Tuning a nanobody against ribosomal protein S15

The target is 30S ribosomal protein S15 from Candidatus Collierbacteria, possibly just one domain of it, and the binder is a 118-residue nanobody.

Target sequence: MKNEREIIRARTLTEEREKACAACNLLQQAQHEVRLQLKQAMIDQDAEKITSLRLQLKKNRRGYTGLRHLNKVLFRLRQYI

Starting nanobody: QVKLEESGGGLVQAGGSLRLSCAASGRTDSIIAIGWFRQTPGKERELVAAIFLSTGGTHYADSVKGRFTISRDNAKSTVYLQMNSLKPEDTAVYYCAAYDYARNTLYWGPGTQVTVSS

This is the structural model for those sequences.
């Protein structure tokens, strides 16, 4: 039977995991939007916009990968508590 | 550090409208996306709408398309969610969230209650 401190700790980890999942969802939508705009910029042969959108895609991908890793760590930690 | 404050929630009859505001303060220079989430009792938070600050692009959940509009005030760090044709199913706590690319952190506001009565 878990004591009160263990229950509070488990709740806190669950909340952090849910926040990380929400962040991943937001970044996934951002990546989708940037990819759509990049396709259009390539059709338009707009080199300045292509460069800007590729940089944005890199920023989105880096953030998304970091949040997915954090989510996995928090999930594993909860299982040991 | 980024602080988010929501306002504009309340009680409204079905078919009515509300406009939510999310004011961001602090170090906002690396915020690249701002979204509205909602949470109903017994469920996880749902992304409702997002605005991407570098492109101006927007995203909406299927359940709110055509009824909700996200926008921002470029002169101020404020993002709005205009909610029209409200349904009882839209009743939830609405949270504003801002993603900071430089710190790889999602900041959350405390939430504002929206209640739609039939």
């Amino acid at each position: 039977m878990k004591n009160e401190r263990e229950i509070i700790r488990a709740r806190t980890l669950t909340e952090e995991r849910e926040k990380a999942c929400a962040a991943c969802n937001l970044l996934q939508q951002a990546q989708h939007e940037v990819r759509l705009q990049l396709k259009q910029a390539m059709i338009d042969q707009d080199a300045e916009k292509i460069t800007s959108l590729r940089l944005q895609l890199k920023k989105n991908r880096r953030g998304y990968t970091g949040l997915r890793h954090l989510n996995k760590v928090l999930f594993r930690l909860r299982q040991y508590i | 550090q980024v602080k988010l404050e929501e306002s504009g929630g309340g009680l409204v009859q079905a078919g009515g409208s509300l406009r939510l505001s999310c004011a961001a303060s602090g170090r906002t220079d690396s915020i690249i996306a701002i979204g509205w989430f909602r949470q109903t009792p017994g469920k996880e938070r749902e992304l409702v709408a997002a605005i991407f600050l570098s492109t101006g692009g927007t995203h909406y959940a299927d359940s709110v398309k055509g009824r909700f509009t996200i926008s921002r005030d470029n002169a101020k760090s404020t993002v709005y969610l205009q909610m029209n044709s409200l349904k009882p199913e839209d009743t939830a706590v609405y949270y504003c969230a801002a993603y900071d690319y430089a710190r790889n952190t999602l900041y959350w506001g405390p939430g504002t209650q929206v209640t739609v009565s039939s």

Residues are numbered sequentially along each chain, not by an antibody scheme. Every structure and binding outcome here is a computer prediction, not a measurement.

The starting design lies across a helical face of the target. Its framework residues F37, L47 and W108, with L106 of CDR3, cover the target's K19, A22, A23, N25 and L26. In CDR2, F52 rests against the target's Q29, A30 and E33, while S54 and H59 hydrogen-bond to Q56 and Q29. From CDR3, Y99 reaches the target's L27 and L67, and Y101 reaches K59 and R62.

Each step makes one replacement in the parent, meaning the best design so far, and is compared with it.

Step 1. The binder's Y101, in CDR3, lies against the target's K59 and R62. Is Y101E a predicted upgrade? Result: No, a downgrade, and the parent stays. The variant has no reliable placement on the target. Glutamate looks like a natural partner for two basic residues, but in this parent its charge may not make up for the lost ring.

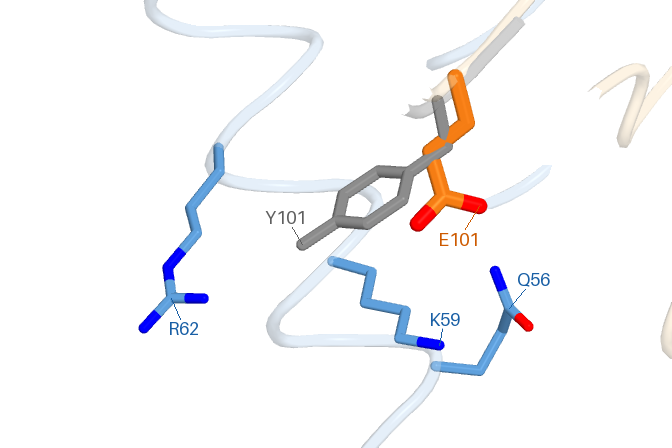
Y101E beside the target's Q56, K59 and R62, with the old side chain gray, the new one orange and target residues blue. The close-ups each come from a single predicted structure, whose polar contacts are dashed; the description keeps to bonds found in a majority of the models.

Step 2. G35, in the binder's CDR1, only grazes the target's L26. Does G35Y hurt or help predicted binding? Result: It hurts, so it is dropped. The modelled pose becomes uncertain. A tyrosine probably needs more room than exists between the nanobody's body and the target helix.

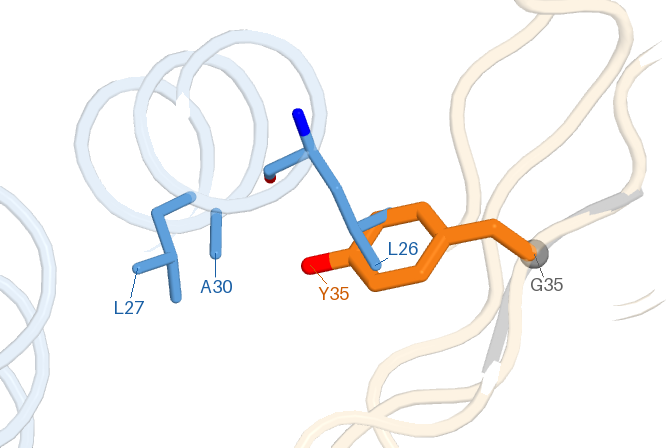
G35Y laid onto the parent's pose, with the target's L26, L27 and A30.

Step 3. The binder's L106, in CDR3, covers the target's A22 and A23. Is L106V expected to weaken or strengthen binding? Result: Neither; it's about steady, and the parent stays. Valine is shorter but still hydrophobic, which may be enough here, although the pose is too uncertain to show what it touches.

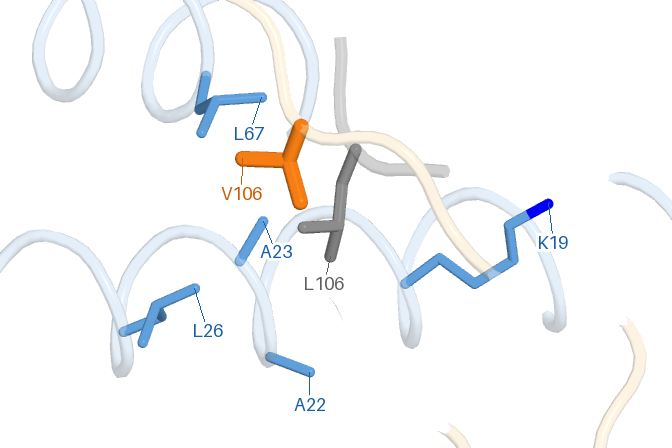
L106V with the target's K19, A22, A23, L26 and L67.

Step 4. G57, in the binder's CDR2, has marginal contact with the target's E33 and Q37. With G57N, is predicted binding increased, decreased or unchanged? Result: Decreased, so glycine stays. No dependable pose emerges. Asparagine could in principle hydrogen-bond to either neighbour, but the loop may need glycine's small size or backbone freedom.

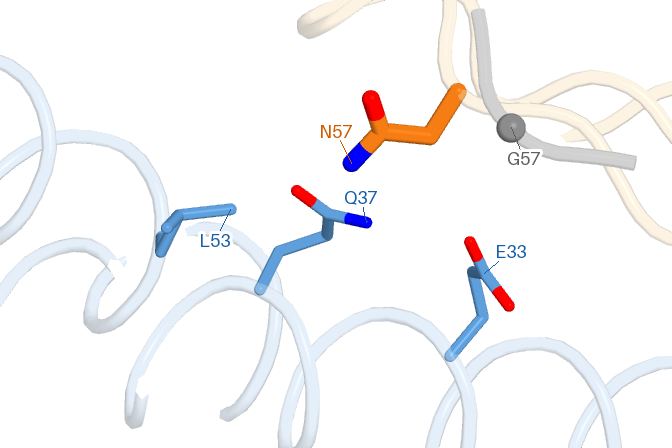
G57N with the target's E33, Q37 and L53.

Step 5. Next along CDR2, the binder's T58 just brushes the target's E33. Is T58A an upgrade in the prediction? Result: No, a downgrade, and it is set aside. The variant's placement is unclear, and so faint a contact does not explain the loss. Threonine may help support the shape of CDR2.

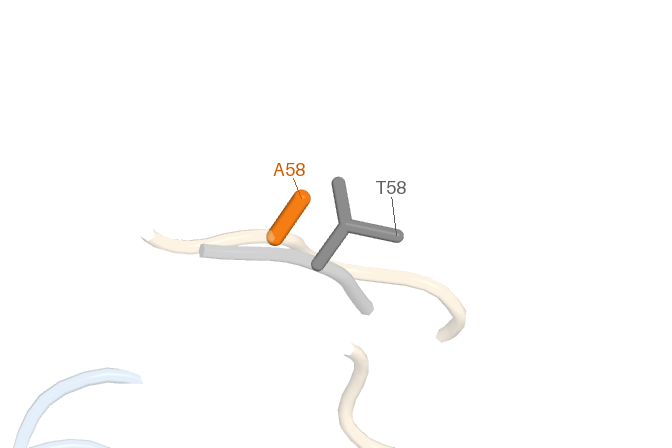
T58A, with no target residue close enough to draw.

Step 6. The binder's I32, in CDR1, makes glancing contact with the target's Q56 and N60. Does I32N hurt or help modelled binding? Result: It helps, and the variant becomes the parent. N32 hydrogen-bonds to the target's N60, while the binder's Y99 loses touch with the target's L67. An amide likely suits these polar neighbours better than a hydrocarbon side chain does.

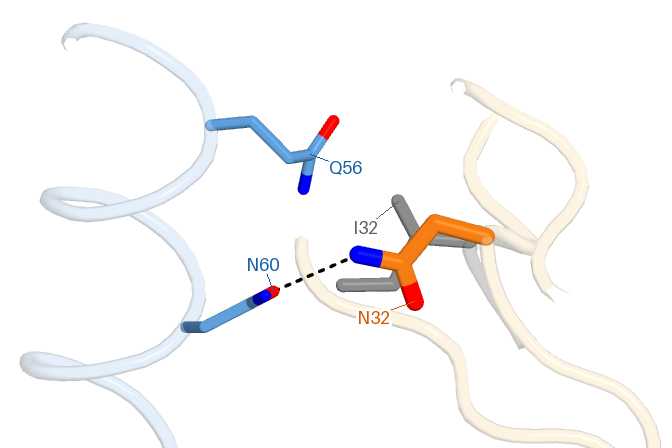
I32N with the target's Q56 and N60.

Step 7. The ring of the binder's F52, in CDR2, sits against the target's Q29, A30 and E33. Does F52K weaken or strengthen predicted binding? Result: It weakens it sharply, and F52 stays. The complex has no trustworthy pose. Lysine might pair with E33, but a thin, flexible chain is probably a poor substitute for a broad ring over small A30.

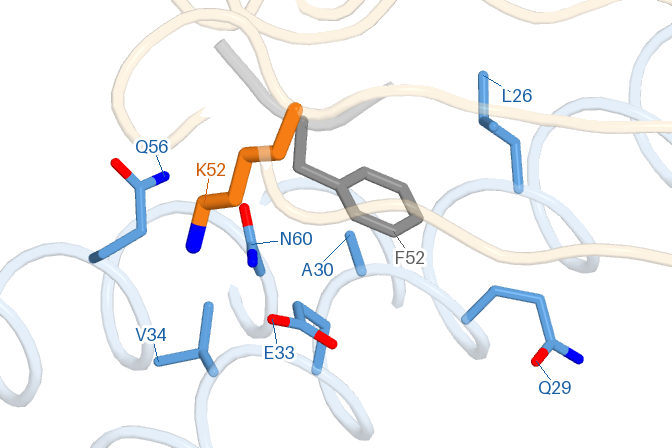
F52K laid onto the parent's pose, with target residues including Q29, A30 and E33.

Step 8. A97, at the base of the binder's CDR3, has no consistent contact with the target. Does A97G leave predicted binding increased, decreased or unchanged? Result: Greatly increased, making this the new parent. G97 itself only skims the target's L26, but the interface shifts around it. The binder's F37 now meets L26, and Y99 reaches A23 and regains L67. The binder's A33 leaves L26, N32 loses its bond to N60, and E44 is no longer near the like charge of the target's E18. Removing a methyl group may let CDR3 and the framework settle more snugly against the helix.

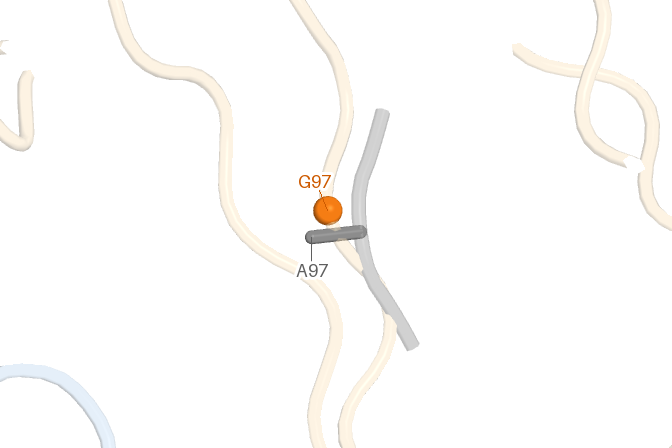
A97G, with no target residue near enough to be shown.

Step 9. In this parent, the binder's L106 still rests on the target's A22 and A23. Is L106Y a predicted upgrade? Result: No, a large downgrade, so leucine stays. The pose is no longer well defined. The two alanines offer a small nonpolar patch, and a long ring with a polar tip probably fits it badly.

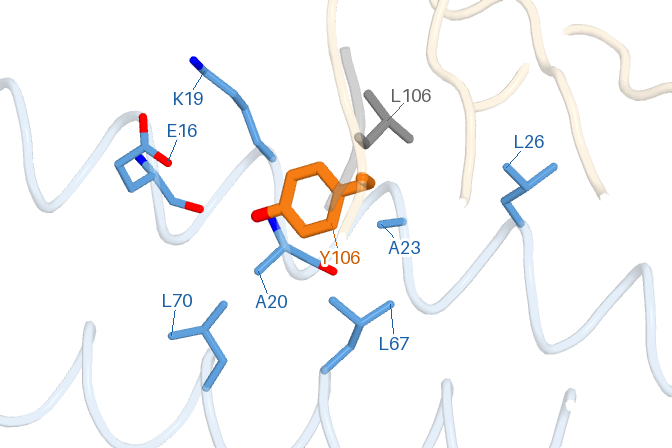
L106Y among target residues including K19, A20, A23 and L26.

Step 10. The binder's G97 lies just within reach of the target's L26. Is G97R expected to hurt or help binding? Result: It hurts badly and is discarded. The variant finds no convincing placement. If even alanine is less favorable than glycine here, a long, charged arginine is likely to crowd the base of the loop.

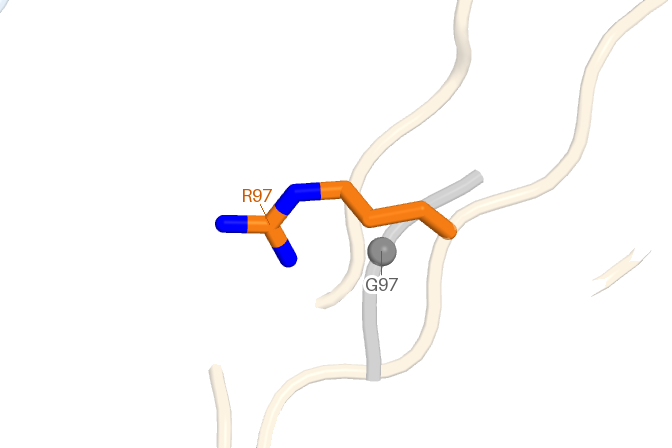
G97R, with no target residue in drawing range.

Step 11. The binder's L106, over the target's A22 and A23, now gets the valine replacement in a parent carrying I32N and A97G. Does L106V weaken or strengthen modelled binding? Result: It weakens it, and the parent stays. V106 keeps A23 but loses A22. The binder's Y99 leaves A23, and both Y99 and N104 leave the target's L67. New contacts appear from the binder's A33 to L26 and R45 to A22, plus a hydrogen bond from Q39 to the target's E18, but they evidently do not compensate. Leucine's reach may matter more in this parent's arrangement than it does in step 3.

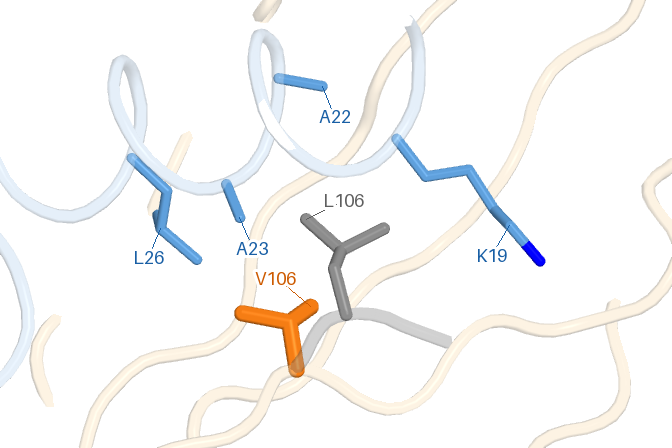
L106V with the target's K19, A22, A23 and L26.

Step 12. H59, in the binder's CDR2, leans on the target's Q29 and hydrogen-bonds to it. With H59Y, is predicted binding increased, decreased or unchanged? Result: Essentially unchanged, so histidine stays. Y59 still lies against Q29 but loses the hydrogen bond, while the binder's T55 gains one to the target's E33. Either ring seems able to cover Q29, and the exchanged bonds may roughly cancel.

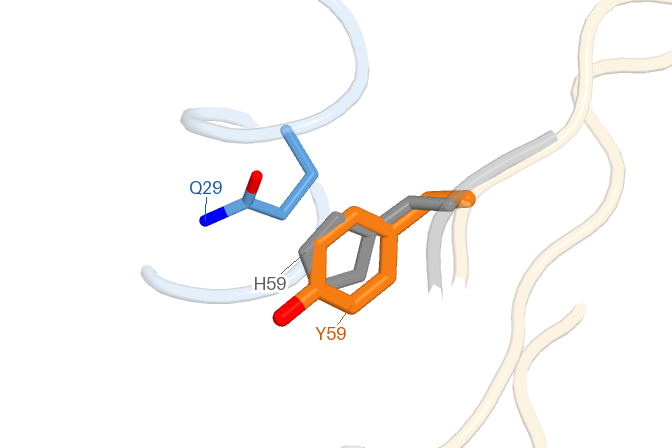
H59Y with the target's Q29.

Step 13. The binder's N104, in CDR3, sits against the target's L67. Is N104D an upgrade in the prediction? Result: No, a steep downgrade, and it is dropped. The binding pose becomes doubtful. Aspartate has nearly the same shape as asparagine, so the likely trouble is a negative charge beside a leucine, or the loss of the amide's hydrogen-bond donor.

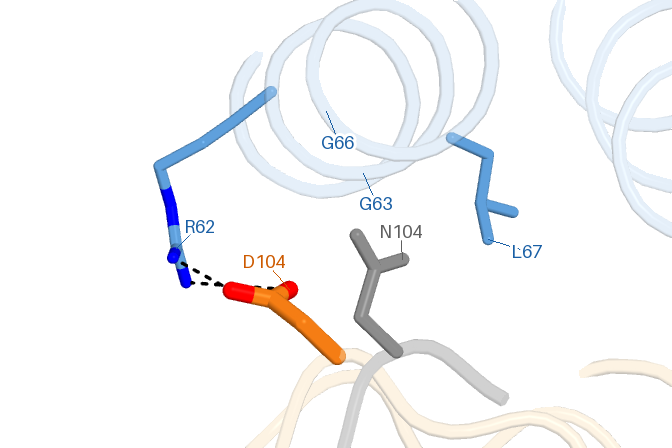
N104D with the target's R62, G63, G66 and L67.

Step 14. The binder's G57 remains at the fringe of the target's E33 and Q37. Does G57I hurt or help predicted binding? Result: It hurts severely, and the parent stays. The pose cannot be pinned down. With both polar asparagine and nonpolar isoleucine faring worse, size or backbone shape is a likelier cause than polarity.

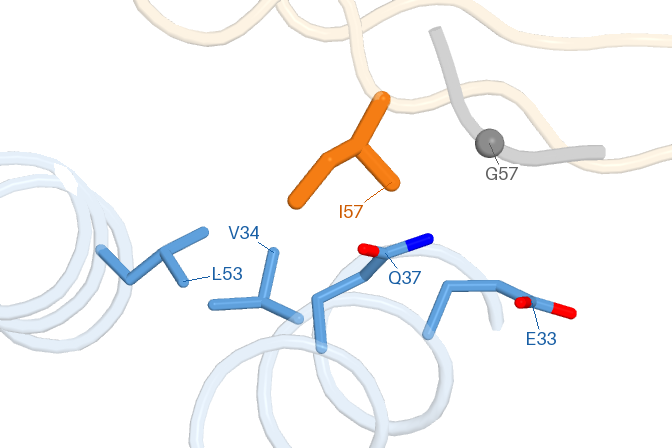
G57I with the target's E33, V34, Q37 and L53.

Step 15. The binder's F52 still spans the target's Q29, A30 and E33. Is F52L expected to weaken or strengthen binding? Result: It weakens it greatly, so phenylalanine stays. No reliable pose is found. Leucine is hydrophobic and uncharged, yet it suffers as lysine does, suggesting that the flat ring itself is what suits this spot.

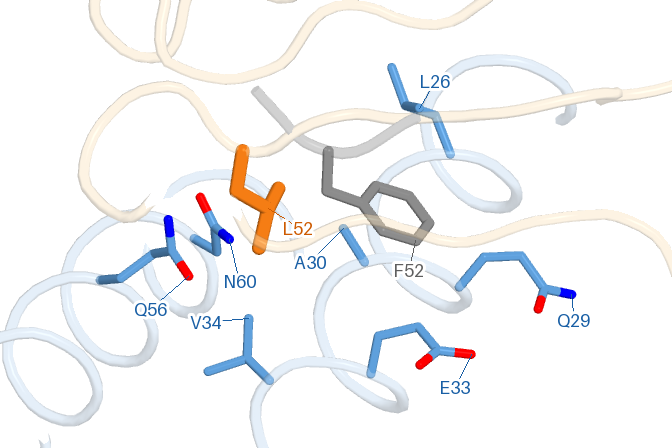
F52L with target residues including Q29, A30 and E33.

Step 16. In the parent carrying I32N and A97G, the binder's Y101 touches the target's K59 but no longer R62. Does Y101E leave predicted binding increased, decreased or unchanged? Result: Greatly increased, and it is carried forward. E101 keeps the K59 contact and hydrogen-bonds to the target's Q56. The binder's N104 now rests on the target's G63 and hydrogen-bonds to its backbone, while Y99 lets go of L67. Since this replacement is a downgrade in step 1, the intervening changes probably position CDR3 so that glutamate can reach Q56, with the positive K59 nearby. Which of them enables this is not isolated.

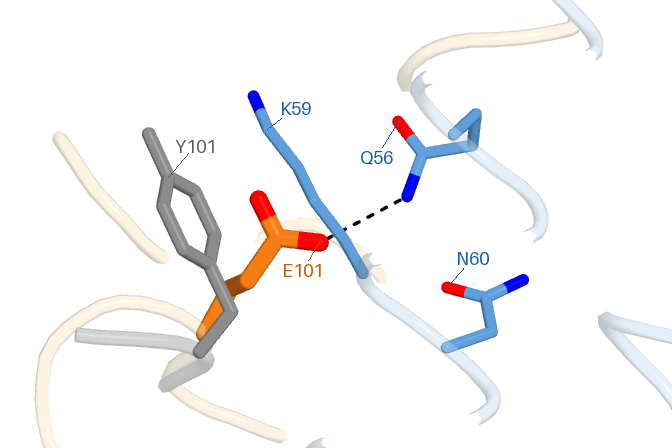
Y101E with the target's Q56, K59 and N60.

The best design overall carries I32N, A97G and Y101E. Its predicted binding is far better than the starting design's, and its interface is modelled with confidence.

Final nanobody: QVKLEESGGGLVQAGGSLRLSCAASGRTDSINAIGWFRQTPGKERELVAAIFLSTGGTHYADSVKGRFTISRDNAKSTVYLQMNSLKPEDTAVYYCGAYDEARNTLYWGPGTQVTVSS

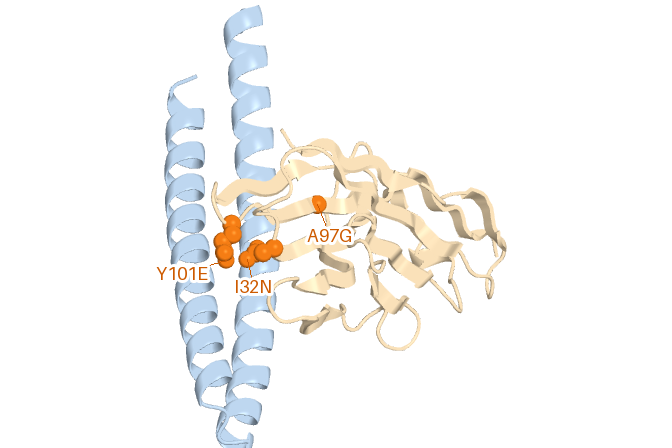
The final complex, with the target pale blue, the binder pale orange and the side chains that differ from the start as orange spheres.

What does this target want from a binder? The predictions favor hydrophobic cover for its A22, A23, L26 and L27, supplied by the binder's F37, L47, Y99, L106 and W108. Of these, only position 106 is varied, and leucine is the best fit tried. The target's Q29, A30 and E33 appear to want an aromatic ring at binder position 52, with histidine or tyrosine at 59 alongside Q29.

Beyond that, the predictions favor polar partners. The binder's S54 and E101 hydrogen-bond to the target's Q56, the backbone of T55 bonds to Q37, and neutral N104 bonds to the backbone of G63 while touching L67. Asparagine is preferred to isoleucine at binder position 32, although its bond to the target's N60 does not persist.

The predictions also favor glycine at binder positions 35, 57 and 97 and threonine at 58, though these hardly touch the target. They argue against bulk at those glycines, lysine or leucine at 52, tyrosine at 106 and aspartate at 104. Glutamate at 101 is favored only with the other replacements in place, so a replacement that disappoints in one parent can be worth retrying in another.